The site on this target, a protein-tyrosine-phosphatase from Gammaproteobacteria, poses a problem of mixed chemistry. Aromatic and aliphatic side chains lie among amides, charged groups and bare glycine backbone, so a binder has to cover greasy surface while making up for the water it strips from polar groups. The binder here is a helical miniprotein of 90 residues.

Target sequence: MRILMVCLGNICRSPSAEGVLRHKLKQAGLVDKVFVDSAGIGGWHEGDTPDKRAQKVAKNRGYDISGLGARQIQPDDFSSFDVILGMDHNNIKALKQMPQGSAVIDLFLNYAHAERTEMVDPYYGDMQDFDQMFDLLEVGCDAIIQRLKGQL

Starting binder sequence: QDIEEFLDNIFKRAKESDDFRKIFEDFLEEVKERFGFTEEEIEIFRKEFDKEGVGTARRLMHHIQFVLAYAQAKEFWEKHGITSFELDFQ

Backbone model:
Amino acid sequence: MRILMVCLGNICRSPSAEGVLRHKLKQAGLVDKVFVDSAGIGGWHEGDTPDKRAQKVAKNRGYDISGLGARQIQPDDFSSFDVILGMDHNNIKALKQMPQGSAVIDLFLNYAHAERTEMVDPYYGDMQDFDQMFDLLEVGCDAIIQRLKGQL
Amino acid sequence: QDIEEFLDNIFKRAKESDDFRKIFEDFLEEVKERFGFTEEEIEIFRKEFDKEGVGTARRLMHHIQFVLAYAQAKEFWEKHGITSFELDFQ
């Protein structure tokens, strides 16, 4: 199973989702069966580490995302991944405009909980918005782990 | 110009003024030329903006990011040798 987390810039939501899911995959003993990565719709942060506010909240919760580098989504991603998860409806709309492959495109919280809830971009918010993002990521990734255990 | 600096300047303007419609129109003018949007595509972005009643700088930036996501999709198609596509707003 190969999962790609996608947001607009790949510096807040998607690298945080990658870090949280990777950590929980390790705890569940699933790292040999599930690969997770992240990418951005846009490429203007290519090579950048995640937003410092995201890194700080992650570290305080026991996740290390400081070594991740942002990248733009590529044509091959649509076939090399099984699932591509957008964080909000704008991400989903943009992904569906690109050349499609075998990957299933879904909203992160819909894939996790069967809820059509967006994960709001915290970039223009404050530290509470980043904390709320990680609360949603932790609950969402726990549900994804349960889903994956049922499939593997 | 750095796209991040451009967006930060828009956000700063939106925090100082509640004329979100004017800020959005100025943004559309700039991106129309830069990304080659047609007048029809610009009108679709206007209609989407008008549906929600934008009341905060953060909601304005959501609409700005919506347009930029489509601009990146358009450039993705062009970069990979696909010169025509129709934006799907559904």

All structures and binding effects below are model predictions, and experiments could show something different. Each variant is built on the working design, the best one so far, and compared with it.

## Variant 1: position 76

The first swap is F to Y at position 76, in the binder's helix 4, where the ring rests against target Q74, P75, M98 and P99. Predicted affinity is about the same, so F76 stays. The tyrosine gains target Q72 but leaves M98 and P99, which suggests that its hydroxyl draws it toward polar neighbours for no net benefit.

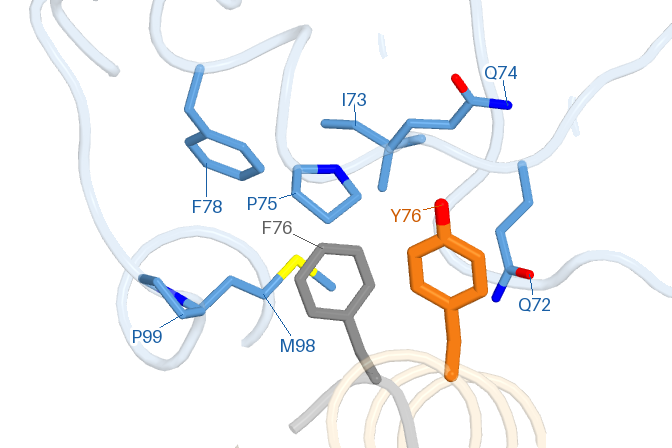
F to Y at position 76 near target Q74, P75, M98 and P99, with the old side chain gray, the new one orange and target residues blue. In every panel, a dashed line is a polar contact in that particular model; the discussion ignores those that don't recur across predictions.

## Variant 2: position 77

Next door comes W to H at position 77. The tryptophan hydrogen-bonds to the backbone of target Q97 and lies along Q97, M98 and P99. By the model, the variant is about as likely to bind, and it is not adopted. Histidine keeps the bond but gives up the packing, so the large ring seems dispensable.

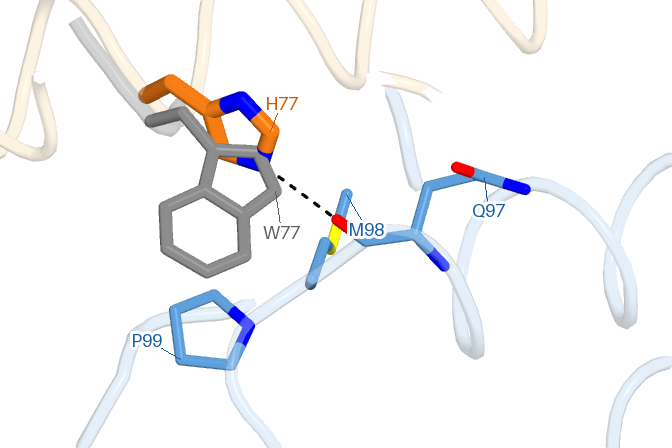
W to H at position 77, beside target Q97, M98 and P99.

## Variant 3: positions 7 and 62

L to I at position 7, in helix 1, is paired with H to N at position 62, in helix 4. L7 grazes target Y124, while H62 hydrogen-bonds to target N90. Predicted affinity is lower, and both swaps are dropped. I7 settles against Y124, but N62 retains only the backbone bond to N90. The lost hydrogen bond may be the cost, though neither swap is tested alone.

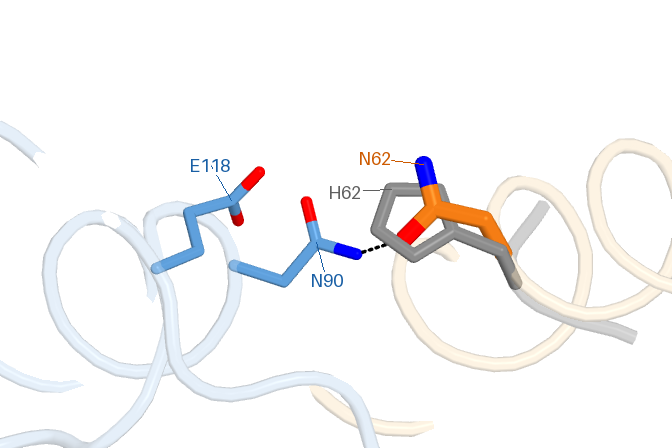
H to N at position 62, with target N90 and E118.

## Variant 4: position 4

In helix 1, E to D at position 4 shortens an acid that leans on target H45. The model finds this variant more likely to bind, and it becomes the working design. D4 hydrogen-bonds to target W44 and H45, and binder Q72 gains a bond to the backbone of target G43. With the charge unchanged, the gain probably comes from better placement of the carboxylate.

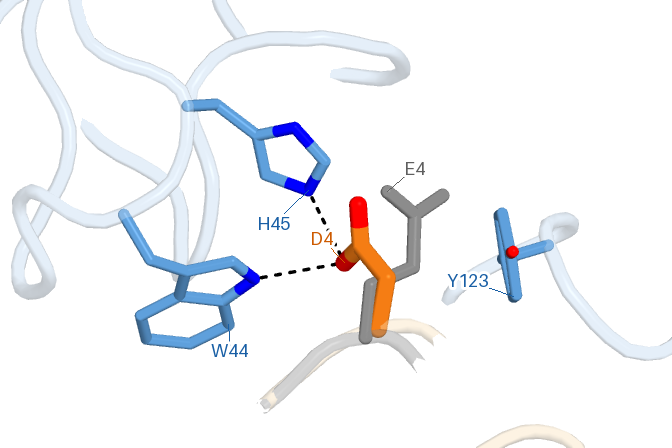
E to D at position 4, with target W44, H45 and Y123.

## Variant 5: positions 4, 11, 88 and 90

The swaps are D to T at position 4, F to V at 11, D to E at 88 and Q to D at 90. D4 bonds to target W44 and H45, F11 contacts target Y124, and D88 in helix 5 has a backbone bond to target Q97. Terminal Q90 has no lasting partner. Predicted affinity is far lower, and nothing is kept. The model cannot place the binder reliably; disturbing two helix 1 contacts at once is a plausible cause.

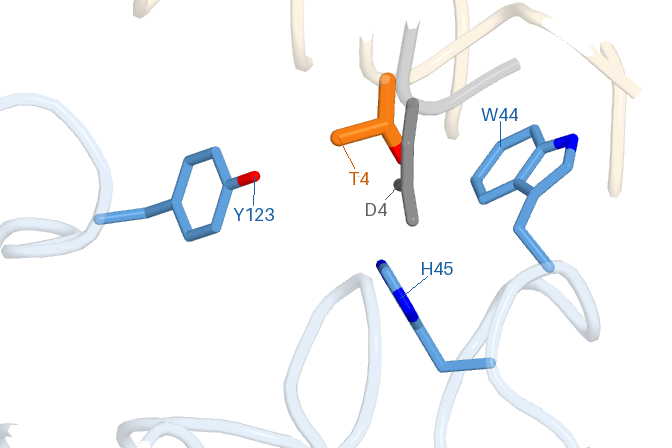
D to T at position 4, with target W44, H45 and Y123.

## Variant 6: positions 65 and 72

Helix 4 takes Q to N at position 65 and Q to F at position 72. Q65 touches target L8 and bonds to D121, while binder Q72 covers target I41, G42 and W44 and bonds to G43. The pair is less likely to bind, by the model, and is set aside. N65 still bonds to D121 but no longer packs against it, and F72 trades the G43 bond for contact with L8. Either loss could matter.

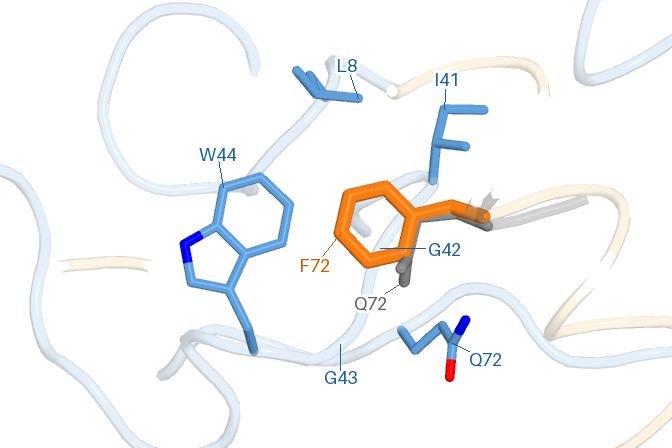
Q to F at position 72, among target L8, I41, G42, G43 and W44.

## Variant 7: positions 3 and 7

I to V at position 3 and L to A at position 7 make two helix 1 side chains smaller. I3 sits against target W44, and L7 brushes W44 and Y124. Predicted affinity drops, leaving the working design unchanged. V3 still reaches W44, and A7 just skims Y124. The contacts change little, but less buried nonpolar surface may explain the drop.

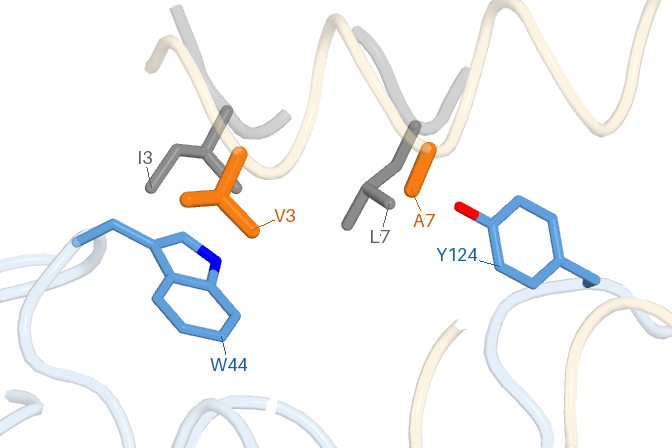
I to V at position 3 and L to A at position 7, with target W44 and Y124.

## Variant 8: positions 3, 4, 7 and 11

Helix 1 now takes I to W at position 3, D to N at 4, L to V at 7 and F to Y at 11. Between them, the old residues meet target W44, H45 and Y124. The model rates binding far less likely, and the variant is discarded. No dependable bound arrangement emerges. Added bulk or the lost charge might be responsible, but the effects cannot be separated.

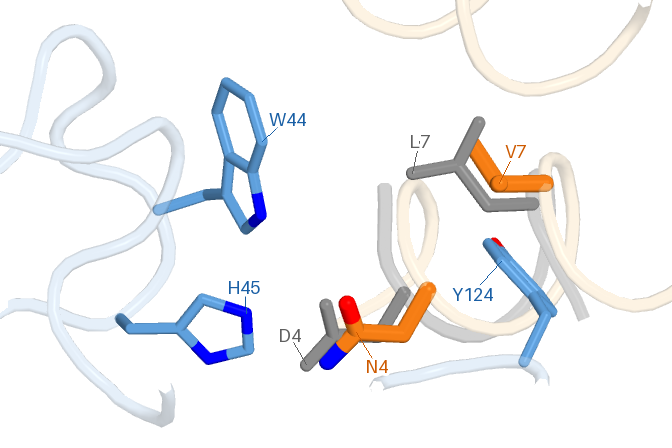
D to N at position 4 and L to V at position 7, with target W44, H45 and Y124.

## Variant 9: positions 66, 70, 76 and 86

This variant combines F to W at position 66, Y to W at 70, F to L at 76 and, in helix 5, E to I at 86. F66 touches target N90, Y70 meets target K93 and Q97, F76 fills the patch around target P75 and M98, and E86 grazes Q97. Predicted affinity is lower, so none carries forward. Both tryptophans keep the old partners, but L76 leaves its patch and touches only target Q72, a likely source of the loss.

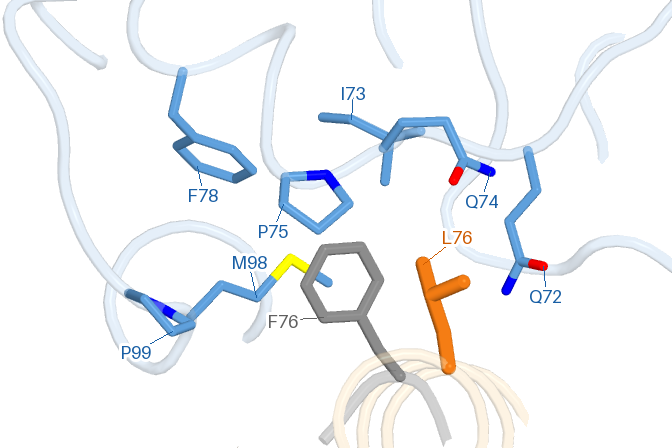
F to L at position 76, with target Q72, P75, M98 and P99.

## Variant 10: position 62

The lone swap is H to R at position 62, where the histidine now only skims target N90 and E118. Predicted affinity is far lower, and H62 stays. The arginine forms a salt bridge with E118, while binder Y70 loses target K93 and binder F89 gains it. These contacts do not explain so large a fall, and they show that a new salt bridge guarantees nothing.

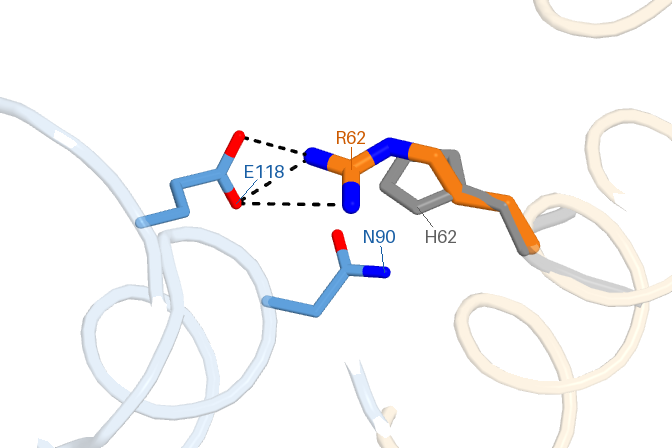
H to R at position 62, with target N90 and E118.

## Variant 11: position 65

Q to N at position 65 returns by itself, replacing a glutamine that lies against target L8 and D121 and bonds to the latter. By the model it is less likely to bind, and it is not kept. N65 holds the bond but loses the packing on D121. Binder D4 also loses its bond to target W44, and binder Q72 its bond to target G43. In this setting, the shorter amide may reach D121 only by shifting the binder.

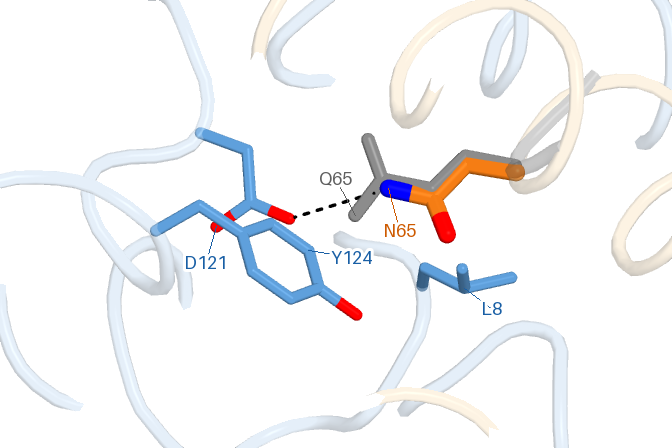
Q to N at position 65, with target L8, D121 and Y124.

## Variant 12: positions 65 and 88

Q to R at position 65 comes with D to N at position 88. The old residues bond to target D121 and Q97, respectively. Modelled affinity falls, and the working design stands. R65 forms a salt bridge with D121 and N88 keeps its backbone bond, but binder F76 loses target I73 and M98. Making room for arginine may loosen packing farther along helix 4.

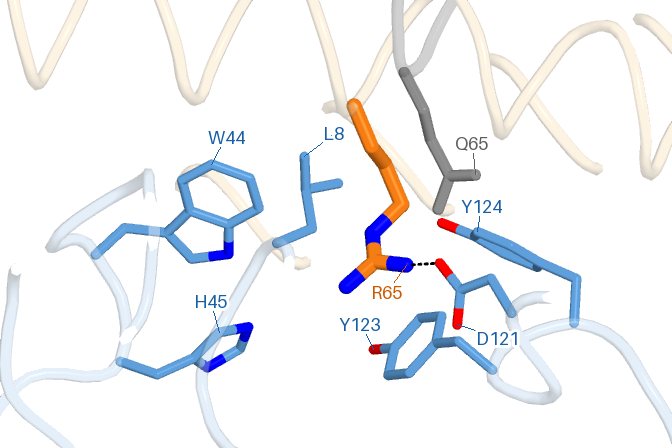
Q to R at position 65, with target L8, W44, D121 and Y124.

## Variant 13: positions 68, 72, 73 and 86

Here the swaps are L to I at position 68, Q to R at 72, A to V at 73 and E to H at 86. Binder L68 and Q72 touch target W44, with Q72 also bonding to G43, while A73 and E86 graze the area around target Q97. The model judges binding less likely, so all are dropped. V73 presses on target A94, Q97 and M98, but R72 lacks the G43 bond, and binder Y70 and D88 let go of Q97. The valine may crowd them out.

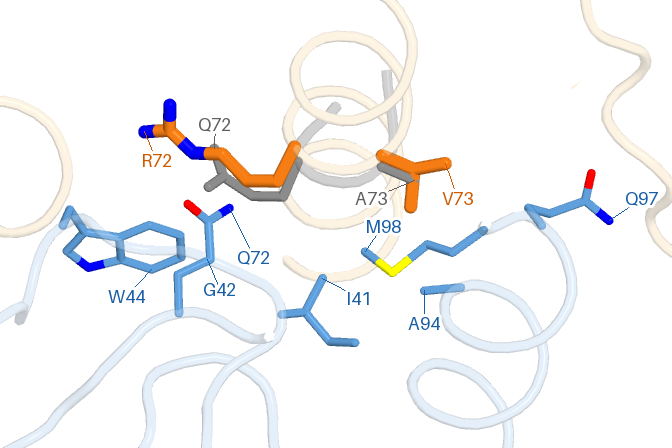
Q to R at position 72 and A to V at position 73, with target I41, W44, A94, Q97 and M98.

## Variant 14: positions 72 and 77

Q to F at position 72 is now paired with W to R at position 77. Binder Q72 lies on the target loop from I41 to W44, and W77 touches target P99 and bonds to the Q97 backbone. Predicted affinity is higher, and both swaps enter the working design. F72 covers target L8, I41, G42 and W44, while R77 lies along Q97. A flat ring plausibly suits this loop, although its earlier pairing with N65 fared worse and neither swap can take sole credit.

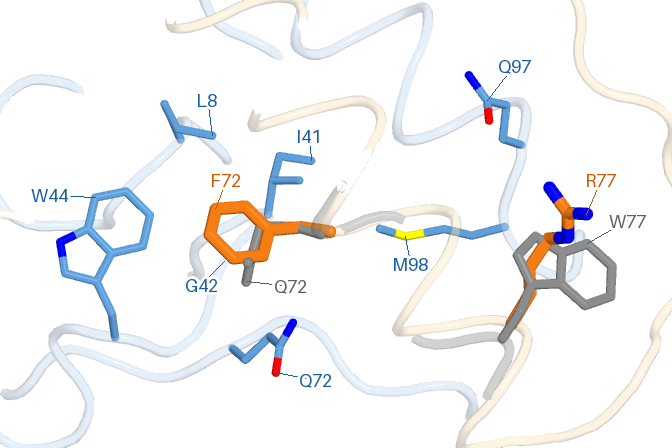
Q to F at position 72 and W to R at position 77, with target L8, I41, G42, W44 and Q97.

## Variant 15: positions 8 and 72

D to N at position 8, in helix 1, accompanies F to N at position 72. Binder D8 hydrogen-bonds to target Y123, and F72 spans target L8 and the W44 loop. This variant is far less likely to bind, by the model, and is rejected. N8 loses its bond, N72 no longer reaches L8, and binder D4 loses its bond to W44. Weakening both helices' contacts together may account for the large effect.

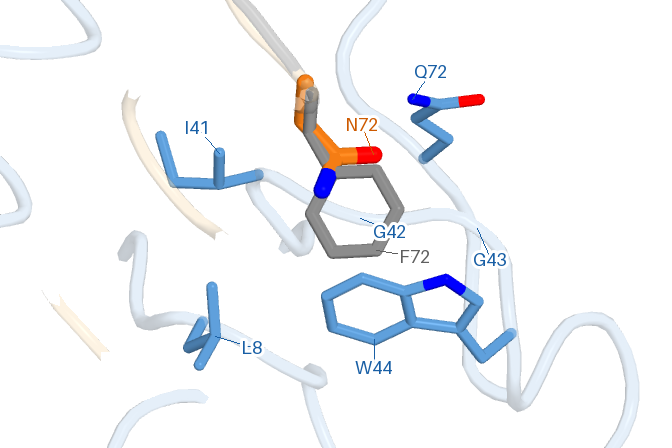
F to N at position 72, with target L8, I41, G42 and W44.

## Variant 16: positions 11, 65, 76 and 89

The set is F to L at position 11, Q to E at 65, F to L at 76 and F to E at 89, in helix 5. Their target partners are, in order, Y124; L8 and D121; the P75 patch; and K93 and Q97. Predicted affinity hardly moves, so the working design remains. L11 and E89 make only glancing contact, while L76 holds P75, M98 and P99. E65 sits near the like charges of target D88 and D121, but its new hydrogen bond to Y124 may partly compensate.

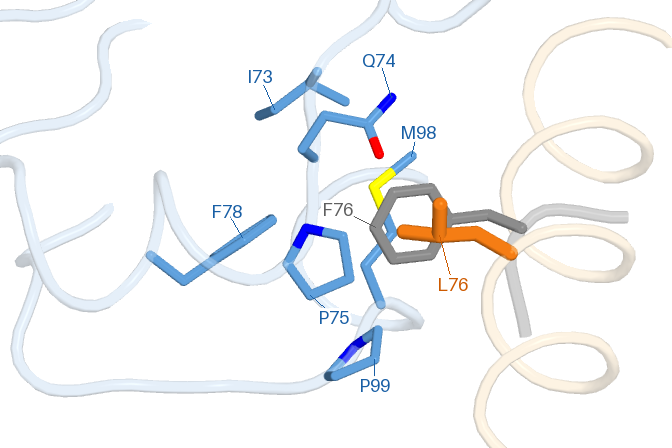
F to L at position 76, with target P75, F78, M98 and P99.

## Variant 17: positions 7, 41, 65 and 68

This variant makes L to K at position 7, E to D at 41 in helix 3, Q to N at 65 and L to I at 68. L7 brushes target Y124, Q65 meets target L8 and D121, and E41 and L68 have no stable target contact. Predicted affinity rises, and all four swaps are carried forward.

K7 rests against Y124 and makes a backbone hydrogen bond to it, and binder D8 now bonds to Y124 too. N65 keeps the D121 bond, and I68 picks up target L8 as binder F72 releases it. Since N65 alone was unfavourable earlier, its new surroundings probably offset or remove that cost.

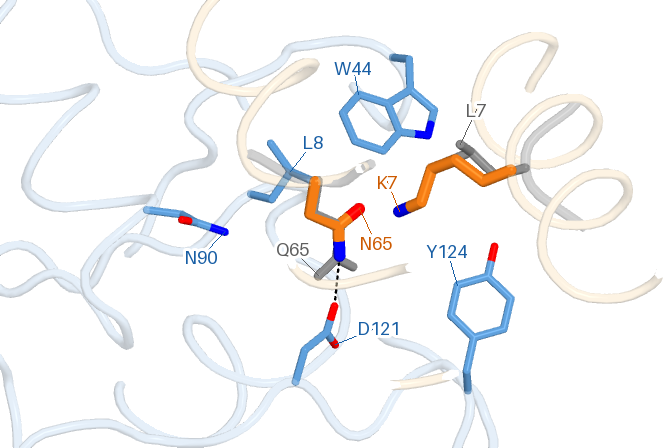
Q to N at position 65 and L to K at position 7, with target L8, D121 and Y124.

## Variant 18: positions 7, 8, 68 and 77

The swaps are K to E at position 7, D to E at 8, I to E at 68 and R to E at 77. K7 and D8 bond to target Y124, I68 touches target L8, and R77 bonds to target Q97. Binding is far less likely, by the model, and the variant is discarded. The binder's placement is too uncertain to read contacts. Burying a charge against L8, or repulsion among the added acids, could be to blame.

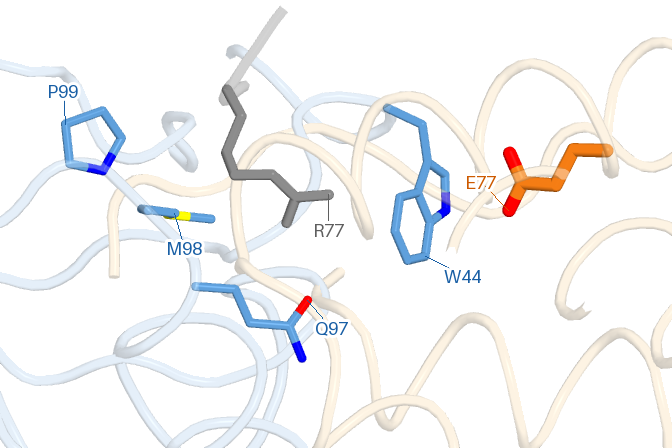
R to E at position 77, with the variant laid onto the working design's pose beside target Q97, M98 and P99.

## The resulting design

The best design overall is variant 17: QDIDEFKDNIFKRAKESDDFRKIFEDFLEEVKERFGFTEEDIEIFRKEFDKEGVGTARRLMHHINFVIAYAFAKEFREKHGITSFELDFQ

It carries E to D at position 4, L to K at 7, E to D at 41, Q to N at 65, L to I at 68, Q to F at 72 and W to R at 77. Its predicted affinity is far higher than the starting design's, and the model is confident of its interface.

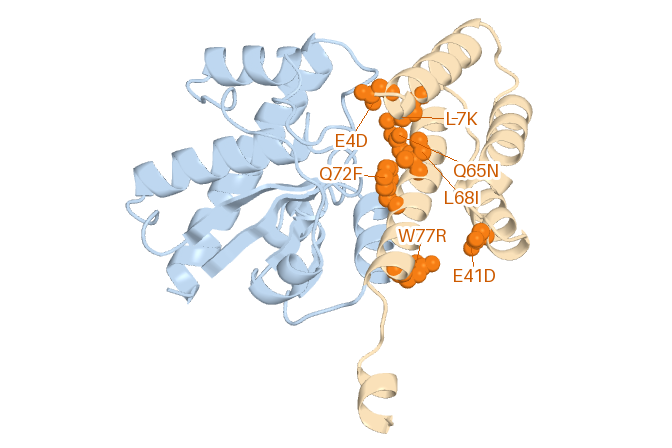
The whole final complex, with the target pale blue, the binder pale orange and the side chains that differ from the start as orange spheres.

## What this target wants

The predictions favor an interface carried by binder helices 1 and 4. On helix 1, they favor a short acid at position 4 to bond with target W44 and H45, next to a nonpolar I3. Target Y124 is surrounded by binder K7, D8, F11, R58 and M61, and R58 also pairs with target D129, although positions 58 and 61 are never varied.

On helix 4, the favored pattern is histidine at 62 by target N90, an amide at 65 by target D121, an aliphatic side chain at 68 by target L8, and phenylalanine at 72 on the W44 loop. The preferred amide length seems to depend on its surroundings. Position 76 suits a hydrophobic side chain on the target's P75 patch, while 77 can be polar and still reach target Q97.

The predictions argue most directly against arginine at 62. With less certainty, because the swaps come in groups, they also disfavor arginine at 65, asparagine or arginine at 72, smaller side chains at 3 and 7, removing the acid at 4, and loading the binding face with glutamates.